The site on this target is a mixed surface. Greasy and aromatic side chains sit among acidic ones, a lysine and stretches of exposed backbone. A binder has to cover the greasy parts with matching bulk, answer the charges with opposite charges, and avoid burying polar groups that find no partner. The target is a DUF4364 family protein from Bacillota, and the binder is a 73-residue miniprotein. Nothing here has been measured in a laboratory: the structures are computed, and each effect is called from how favorably a structure prediction model rates the interface.

Target sequence: MIHDENTNNKLLVLFVLEKLEMPVSEDLLLEMCSIDNNWIPYLYCKQVINEIIQSGLATKISSQSSRTPLVSLTSDGRICLAHFYNDIPLSTQDEVKEFVKQHRINYRKKQEFISDYFKNNDGSYTVSLKIMEVTQTLIDLKLVVATRAIATSIAANWNEKAPEVYRMLYEQLVEN

Starting binder sequence: RRRDRRLKAIYVFRIEYKGKKYVVIVFVFEDGSVRVYPYELDDDNRIDEDDLRFFRRLLRKHGRVYIIDIRLR

Computed backbone of the complex, before any changes:
């Protein structure tokens, strides 16, 4: 199947979103596809991102606490990618996979994972868990638990588990 | 072979020539490499204040965005 360059750029962005497996800010998607990897020239990447959102292959989610909307692949986008997967050159697929694998830690470094806990008046504990991205809060959770031991365990695991928790919440609450 | 290169500066040349508008975006990296992207502007590819804010966010405390307006006859 033969595609024009705009169609190929759309498939590439859909593939990147699939491999990331979590919602990402539009800024990070642009940075990743255009600035870091030069897969798509900046203005064309911006255009393609808008087009896949307008056609329903990806969705943009605004949060009241977020300065930059999050972008995620929709069910229609996954179906489209699955049908045209083989039109993406194998070398490009490998490059995207390798980039995502090698730089998943860099995304976590650009996101700050904050945990703390405090004792409530009734003897229970409140655990505060946050994901911050530069200047915005992506997640702010409060959990009430019975013991300090539980609170300590949750707070200690947050730094490692936060990306997976974020992905799971998004998958359960936004996609059906 | 892909590299993790830190962006040092971004130049945005906004050019008007014989009634047409162009932009040239230059990404300058700390290793001295550059990428140059010329665009003829139309309804589908524009650069606006949101783009300039994004560029400033990319550079944070480590570099500058330079905006140069050029009018050619």
């Amino acid at each position: 199947m033969i595609h024009d360059e705009n169609t190929n750029n759309k498939l590439l962005v859909l593939f990147v979103l699939e491999k990331l497996e979590m919602p990402v800010s539009e800024d990070l998607l642009l940075e990743m596809c255009s600035i870091d990897n030069n897969w798509i020239p900046y203005l064309y990447c911006k255009q393609v991102i808008n087009e896949i959102i307008q056609s329903g292959l990806a969705t943009k989610i605004s949060s009241q606490s977020s300065r930059t909307p999050l972008v995620s692949l929709t069910s229609d986008g996954r179906i489209c990618l699955a049908h045209f997967y083989n039109d993406i050159p194998l070398s490009t697929q490998d490059e995207v996979k390798e980039f995502v694998k090698q730089h998943r830690i860099n995304y976590r470094k650009k996101q700050e994972f904050i945990s703390d806990y405090f004792k409530n008046n009734d003897g229970s504990y409140t655990v505060s868990l946050k994901i911050m991205e530069v200047t915005q809060t992506l997640i702010d959770l409060k959990l009430v638990v019975a013991t300090r031991a539980i609170a300590t365990s949750i707070a200690a695991n947050w730094n490692e588990k936060a990306p997976e928790v974020y992905r799971m919440l998004y998958e359960q609450l936004v996609e059906n | 072979r892909r590299r993790d290169r830190r962006l040092k500066a971004i130049y945005v040349f906004r050019i008007e020539y014989k009634g047409k508008k162009y932009v040239v975006i230059v990404f300058v990296f700390e290793d001295g490499s550059v990428r140059v992207y010329p665009y003829e502007l139309d309804d589908d590819n524009r650069i606006d204040e949101d783009d300039l804010r994004f560029f400033r966010r990319l550079l944070r405390k480590h570099g500058r965005v330079y905006i140069i307006d050029i009018r050619l006859r």

In the starting model, the binder's helix 1 lays Phe54 across the target's Asp27, Leu30, Glu31 and Tyr42, while Arg57 forms a salt bridge with Asp27. Strands 2 and 3 cover the target's Ile35 to Leu43 region, and the binder's N-terminal loop lies near the target's His103. Each mutant below changes the running best, which at first is this starting design.

## Phe29Trp

Phe29 lies on the binder's strand 2, where its ring only grazes the target's Ile35. The mutation swaps it for the larger, still aromatic tryptophan. The Phe29Trp variant should bind the target about as well as the running best, which therefore stays unchanged. Trp29 does settle more fully against Ile35 in the model. The extra aromatic contact probably adds little at this edge of the interface, though the contacts alone don't show why.

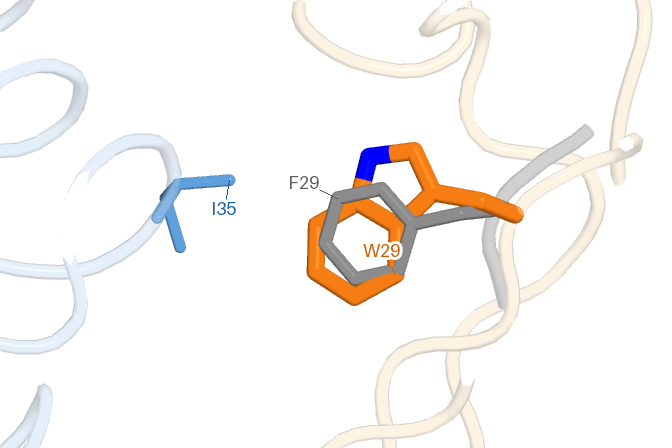
Phe29Trp beside the target's Ile35, with the old side chain in gray, the new one in orange and the target in blue. Only one of the repeated predictions is pictured each time, with dashes for its possible hydrogen bonds; the text follows the consensus of the predictions, so the two can differ.

## Asp4Leu

Asp4 sits in the binder's N-terminal loop and makes only slight contact with the target's His103 and Asn106. Leucine replaces its negative charge with a greasy side chain. The Asp4Leu variant was built from the running best, and toward the target it is predicted to be the stronger binder. It becomes the new running best. Leu4 now packs against the target's Asp36, Phe99 and His103. Elsewhere, the binder's Arg2 gains a hydrogen bond to the backbone of Asp36, and Tyr37 gains packing on Tyr42. A likely reason is that a greasy side chain suits the ring of Phe99 better than a charged one does.

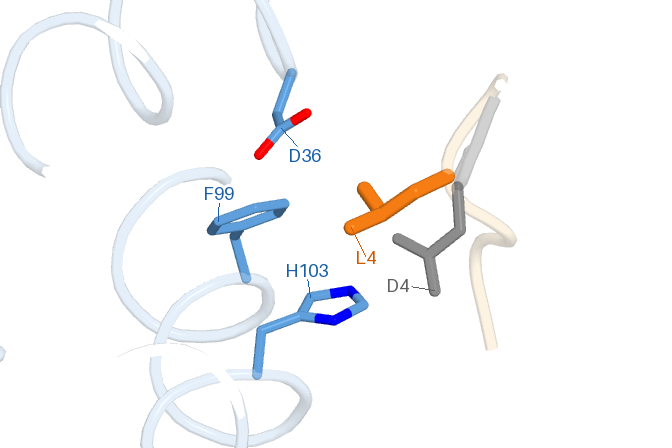
Asp4Leu near the target's Asp36, Phe99 and His103, with the old binder laid onto the new pose.

## Leu4Tyr/Phe27Ile/Tyr37Phe

This mutant carries three mutations. Leu4 packs on the target's Asp36, Phe99 and His103. Phe27, on strand 2, packs on Ile35. Tyr37, on strand 3, packs on Pro41 and Tyr42 and hydrogen-bonds to Asn38 and to the backbone of Ser34. The interaction between the target and the Leu4Tyr/Phe27Ile/Tyr37Phe variant suffers in the prediction, so the running best is kept. Tyr4 holds on to His103 alone, while Ile27 still covers Ile35. Phe37 packs on Ser34, Pro41 and Tyr42 but makes neither hydrogen bond, as expected once the hydroxyl is gone. The lost contacts at positions 4 and 37 may both matter, but the trial cannot divide the blame.

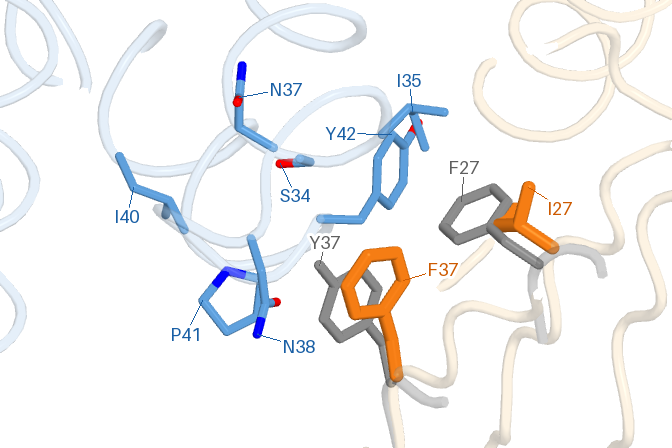
Tyr37Phe and Phe27Ile against the target's Ser34, Ile35, Asn38, Pro41 and Tyr42.

## Phe29Tyr

Position 29 is mutated again, from the same phenylalanine that skims Ile35. Tyrosine keeps the ring and adds a hydroxyl. Once Phe29Tyr is made, the predicted interaction with the target is preserved much as in the running best, which stays in place. Tyr29 hydrogen-bonds to the target's Asn38 and to the backbone of Ile35, and the binder's Arg5 also reaches Asn38. In exchange, Arg2 loses its hydrogen bond to the backbone of Asp36, and Arg35 loses those to the backbones of Ser34 and Ile35. The new polar contacts probably just offset the lost ones.

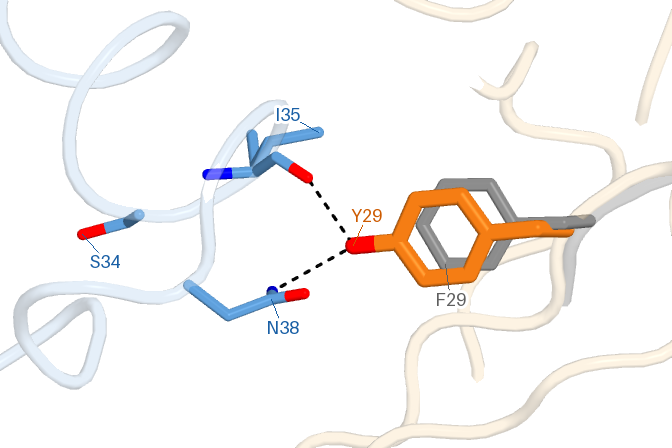
Phe29Tyr near the target's Ser34, Ile35 and Asn38.

## Leu4Phe/Asn45Asp/Leu58Lys

Three mutations arrive together again. Leu4 packs on the target's Asp36, Phe99 and His103; Asn45, in a loop, packs on Leu43; and Leu58, on helix 1, packs on Glu31 and Ile35. Introduce Leu4Phe/Asn45Asp/Leu58Lys and what you get is a predicted decline in binding, so the running best does not change. Phe4 keeps all three of leucine's contacts. Lys58 keeps its packing and adds a salt bridge with Glu31, and Phe54 gains contact with Ile35. Asp45, however, has no lasting contact with the target. A charged group beside greasy Leu43 may be part of the problem, but no single mutation can be held responsible.

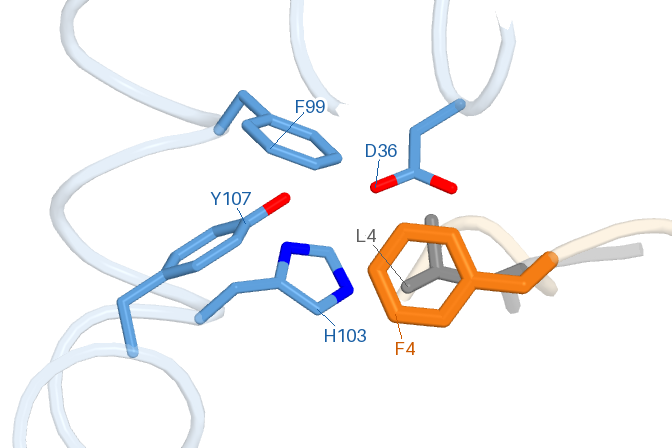
Leu4Phe among the target's Asp36, Phe99, His103 and Tyr107.

## Arg60Gly

Arg60 lies toward the end of helix 1 and has no lasting contact with the target in the running best. Glycine removes the whole side chain. The Arg60Gly variant should bind the target about as well as the running best, and it is not carried forward. Gly60 makes no lasting contact either, so there was probably little here to lose. Glycine does tend to loosen helices, a cost to the fold that an interface prediction may not reveal.

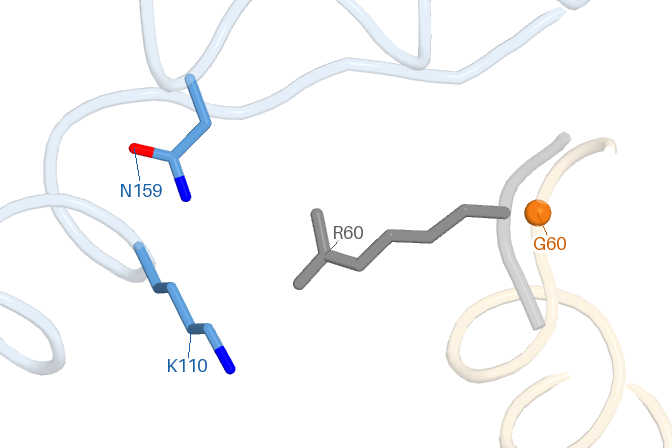
Arg60Gly, with the target's Lys110 and Asn159 drawn nearby.

## Arg1Ser

Arg1 begins the binder's N-terminal loop and packs on the target's Gln102. Serine is much smaller and uncharged. The Arg1Ser variant was built from the running best, and toward the target it is predicted to be the stronger binder, so it takes over as the running best. Yet Ser1 merely brushes Gln102. The listed contacts shrink while the predicted binding improves, so they do not explain this result.

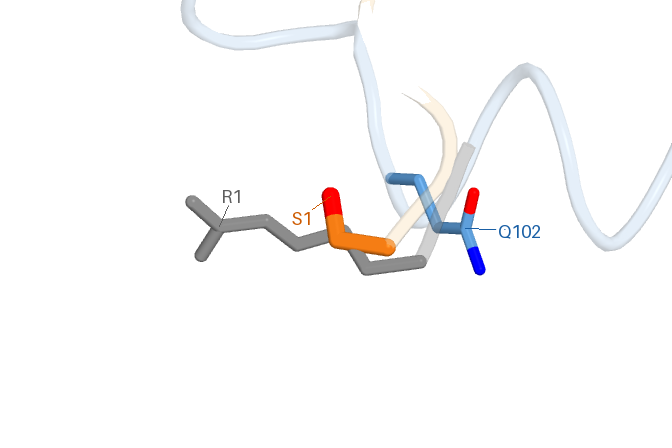
Arg1Ser beside the target's Gln102.

## Arg57Gln

Arg57 stands on helix 1 and forms a salt bridge with the target's Asp27. Glutamine is also polar but carries no charge. The predicted interaction between the target and the Arg57Gln variant suffers badly, and the running best is retained. Gln57 makes only light contact with the target's Asp27 and Arg67. The likely reason is simple: a neutral side chain cannot form a salt bridge, so Asp27 loses its positively charged partner.

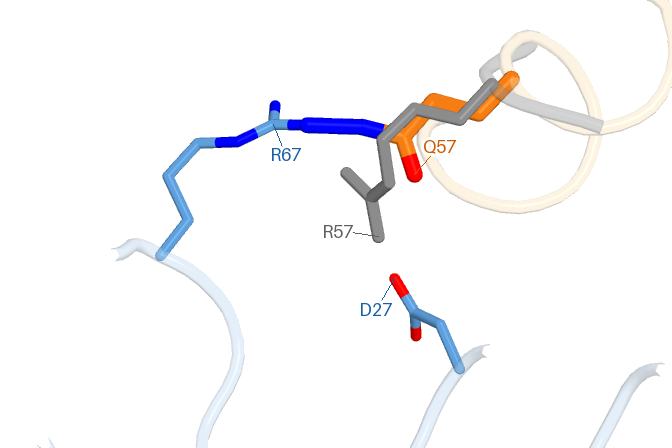
Arg57Gln near the target's Asp27 and Arg67.

## Phe54Arg

Phe54, also on helix 1, packs on the target's Asp27, Leu30, Glu31 and Tyr42. Arginine exchanges the aromatic ring for a long, positively charged chain. Once Phe54Arg is made, the interaction with the target is severely undermined, according to the model, and the running best stands. Arg54 is not idle: it packs on Asp27 and Leu30, forms a salt bridge with Asp27 and hydrogen-bonds to Tyr42. But packing on Glu31 and Tyr42 is gone, as is a hydrogen bond from the binder's Arg2 to Asn37. These polar gains apparently cannot make up for the lost aromatic surface.

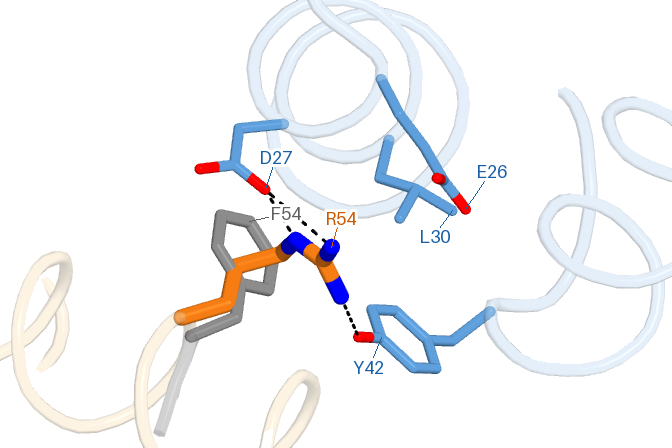
Phe54Arg near the target's Glu26, Asp27, Leu30 and Tyr42, with the old binder laid onto the new pose.

## Phe54Ser

The same phenylalanine, with the same four target neighbors, is now exchanged for small, polar serine. Introduce Phe54Ser and what you get is a large predicted decline in binding, and the running best remains. The model does not place Ser54 reliably enough for its contacts to be read. Still, serine has no ring and little bulk, so it probably cannot fill the space that Phe54 occupies.

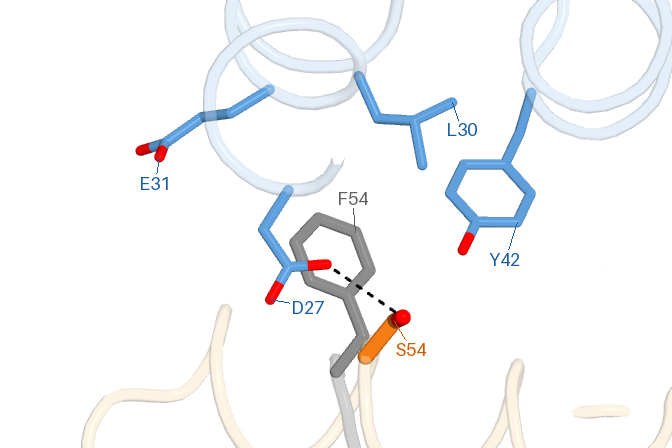
Phe54Ser facing the target's Asp27, Leu30, Glu31 and Tyr42.

## Leu41Lys/Asp44Ala/Phe55Tyr

Two of these three mutations fall in the loop after strand 3, where Leu41 lightly touches the target's Leu43 and Asp44 lightly touches Gln47. The third is on helix 1, where Phe55 packs on Tyr42. The Leu41Lys/Asp44Ala/Phe55Tyr variant should bind the target far less tightly than the running best, which is kept. Lys41 and Ala44 have no lasting contact, while Tyr55 still packs on Tyr42. The binder's Asp43 now packs on Leu43 and Arg46 hydrogen-bonds to Gln47, but Tyr39 loses its packing on Pro41 and Tyr44. The disturbed loop and strand may explain the drop, though the three mutations cannot be separated here.

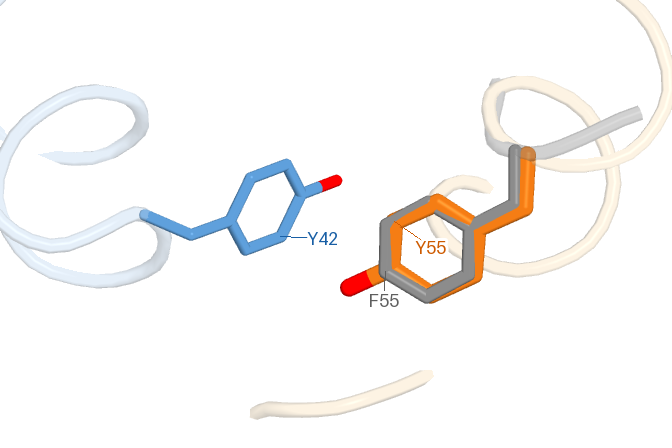
Phe55Tyr beside the target's Tyr42, with the old binder laid onto the new pose.

## Tyr37Glu

In the running best, Tyr37 on strand 3 hydrogen-bonds to the target's Asn38 and packs on Pro41. Glutamate trades the ring for a shorter, negatively charged side chain. The Tyr37Glu variant was built from the running best, and toward the target it is predicted to be the stronger binder. It is the new running best. Glu37 still packs on Pro41 and now hydrogen-bonds to the backbone of Tyr42, while the binder's Arg35 takes up a hydrogen bond to Asn38. The gain plausibly comes from meeting exposed polar backbone without giving up Pro41.

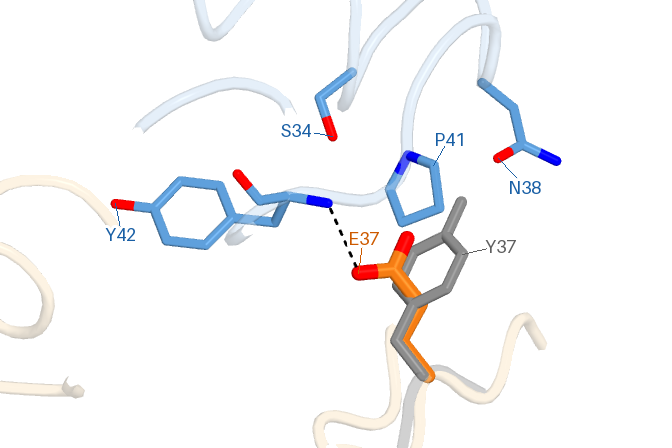
Tyr37Glu near the target's Ser34, Asn38, Pro41 and Tyr42, with the old binder laid onto the new pose.

## Phe55Tyr

Here the helix 1 mutation is tried by itself. Phe55 packs on the target's Tyr42, and tyrosine adds only a hydroxyl to the ring. The predicted interaction between the target and the Phe55Tyr variant suffers, and the running best is unchanged. Tyr55 still packs on Tyr42, and the one listed loss is the binder's Lys61 packing on Thr152. The added polar group may be unwelcome in this ring-to-ring contact, but the contacts give only weak support for that.

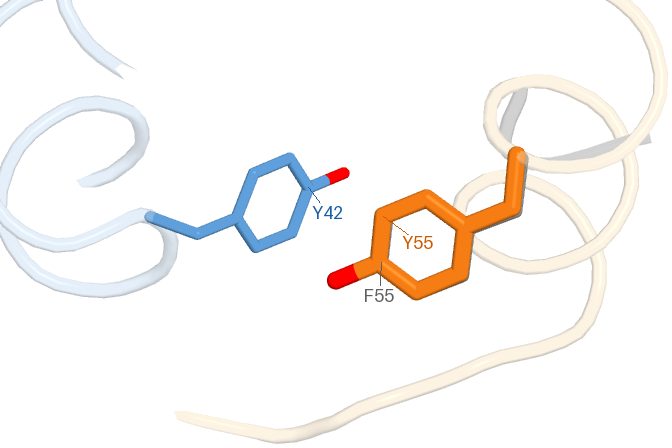
Phe55Tyr, tried alone, beside the target's Tyr42.

## Arg2Ser/Phe29Trp/Asn45Ile

Arg2, in the N-terminal loop, brushes the target's Gln102 and His103. Phe29 skims Ile35, and Asn45 packs on Leu43. Once Arg2Ser/Phe29Trp/Asn45Ile is made, the interaction with the target is strengthened in the prediction, and all three mutations are carried forward. Ser2 and Trp29 touch their neighbors as lightly as before. Ile45 packs on Leu43, Tyr44 and Gln47. The binder's Ile25 also gains packing on Leu43, and Asp48 a salt bridge with Lys46, while Arg35 loses its bond to Asn38 and Lys61 its packing on Thr152. Greasy Ile45 against Leu43 is the clearest visible gain, but the credit belongs to the set.

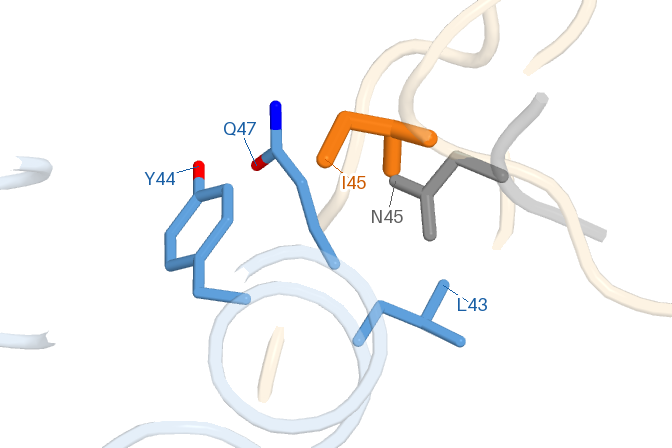
Asn45Ile against the target's Leu43, Tyr44 and Gln47.

## Arg64Lys

Arg64, on strand 4, has no lasting contact with the target, and lysine keeps its positive charge. Introduce Arg64Lys and what you get is essentially no predicted shift in binding, so the running best stays. Lys64 makes no lasting contact either. The salt bridge between the binder's Asp48 and the target's Lys46 is missing from this model, yet the prediction hardly responds. A like-for-like charge swap away from the interface probably has little to act on.

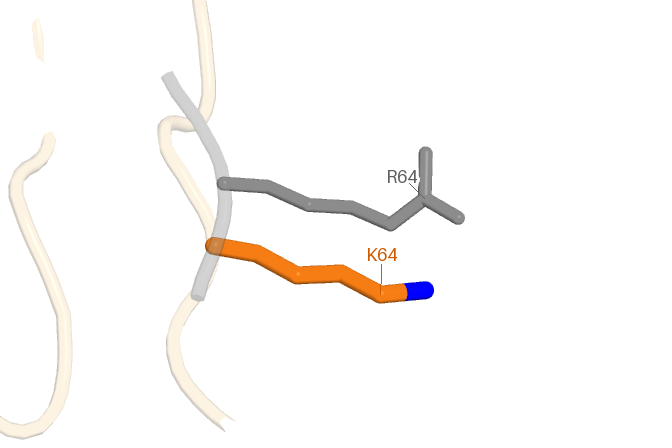
Arg64Lys, with no target residue close enough to be drawn.

## Tyr39Phe

Tyr39, on strand 3, packs on the target's Pro41, Leu43 and Tyr44 and hydrogen-bonds to the backbone of Tyr42 and Leu43. Phenylalanine removes only the hydroxyl. The Tyr39Phe variant should bind the target about as well as the running best, and it is not carried forward. Phe39 packs on Pro41, Tyr42, Leu43 and Tyr44 but loses both hydrogen bonds. The ring probably does most of the work here.

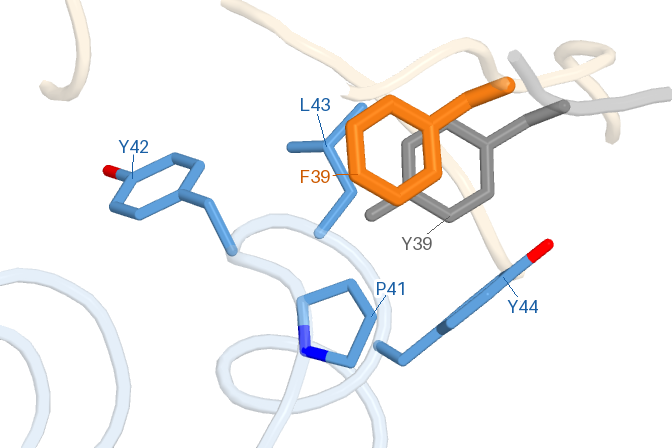
Tyr39Phe against the target's Pro41, Tyr42, Leu43 and Tyr44.

The overall best is therefore the Arg2Ser/Phe29Trp/Asn45Ile mutant, which also carries Asp4Leu, Arg1Ser and Tyr37Glu. It is predicted to bind far more strongly than the starting design.

Best binder sequence: SSRLRRLKAIYVFRIEYKGKKYVVIVFVWEDGSVRVEPYELDDDIRIDEDDLRFFRRLLRKHGRVYIIDIRLR

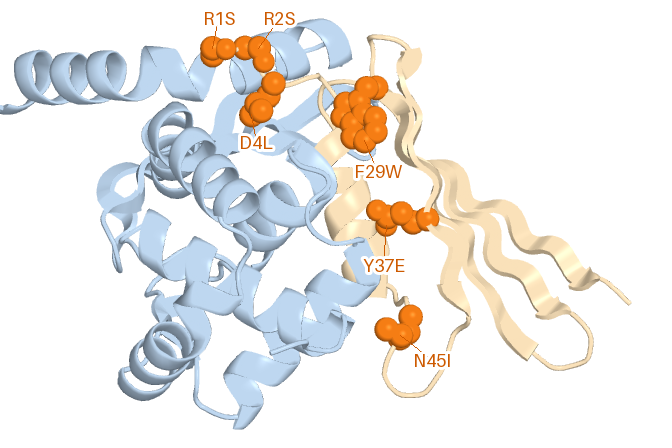
The whole complex, with the target in pale blue, the binder in pale orange and the side chains that differ from the start as orange spheres.

## What this target wants from a binder

The predictions favor a helix that presents Phe54 and Arg57 together. Position 54 needs a large aromatic side chain over the target's Asp27, Leu30, Glu31 and Tyr42, since both arginine and serine cost a great deal. Position 57 needs a positive charge for Asp27, and neutral glutamine is not enough. Position 55 prefers plain phenylalanine against Tyr42.

Around this core, leucine at position 4 suits the patch formed by Asp36, Phe99 and His103. Tyrosine and phenylalanine there appeared only in losing combinations, so their own effects remain open. Glutamate at position 37 serves the Pro41 and Tyr42 stretch well. Isoleucine at position 45 looks promising beside Leu43, and aspartate less so, but both were tried only in company.

Other positions are more forgiving. Position 29 accepts phenylalanine, tryptophan or tyrosine, and position 39 accepts tyrosine or phenylalanine. Positions 60 and 64 tolerated their single changes, although Arg60 forms a salt bridge with the target's Asp116 in the best model, so it deserves a fresh look. Serine at position 1 is favored for reasons the contacts don't reveal. Above all, avoid giving up aromatic bulk at position 54 or positive charge at position 57, and don't assume that a new hydrogen bond or salt bridge will repay lost packing.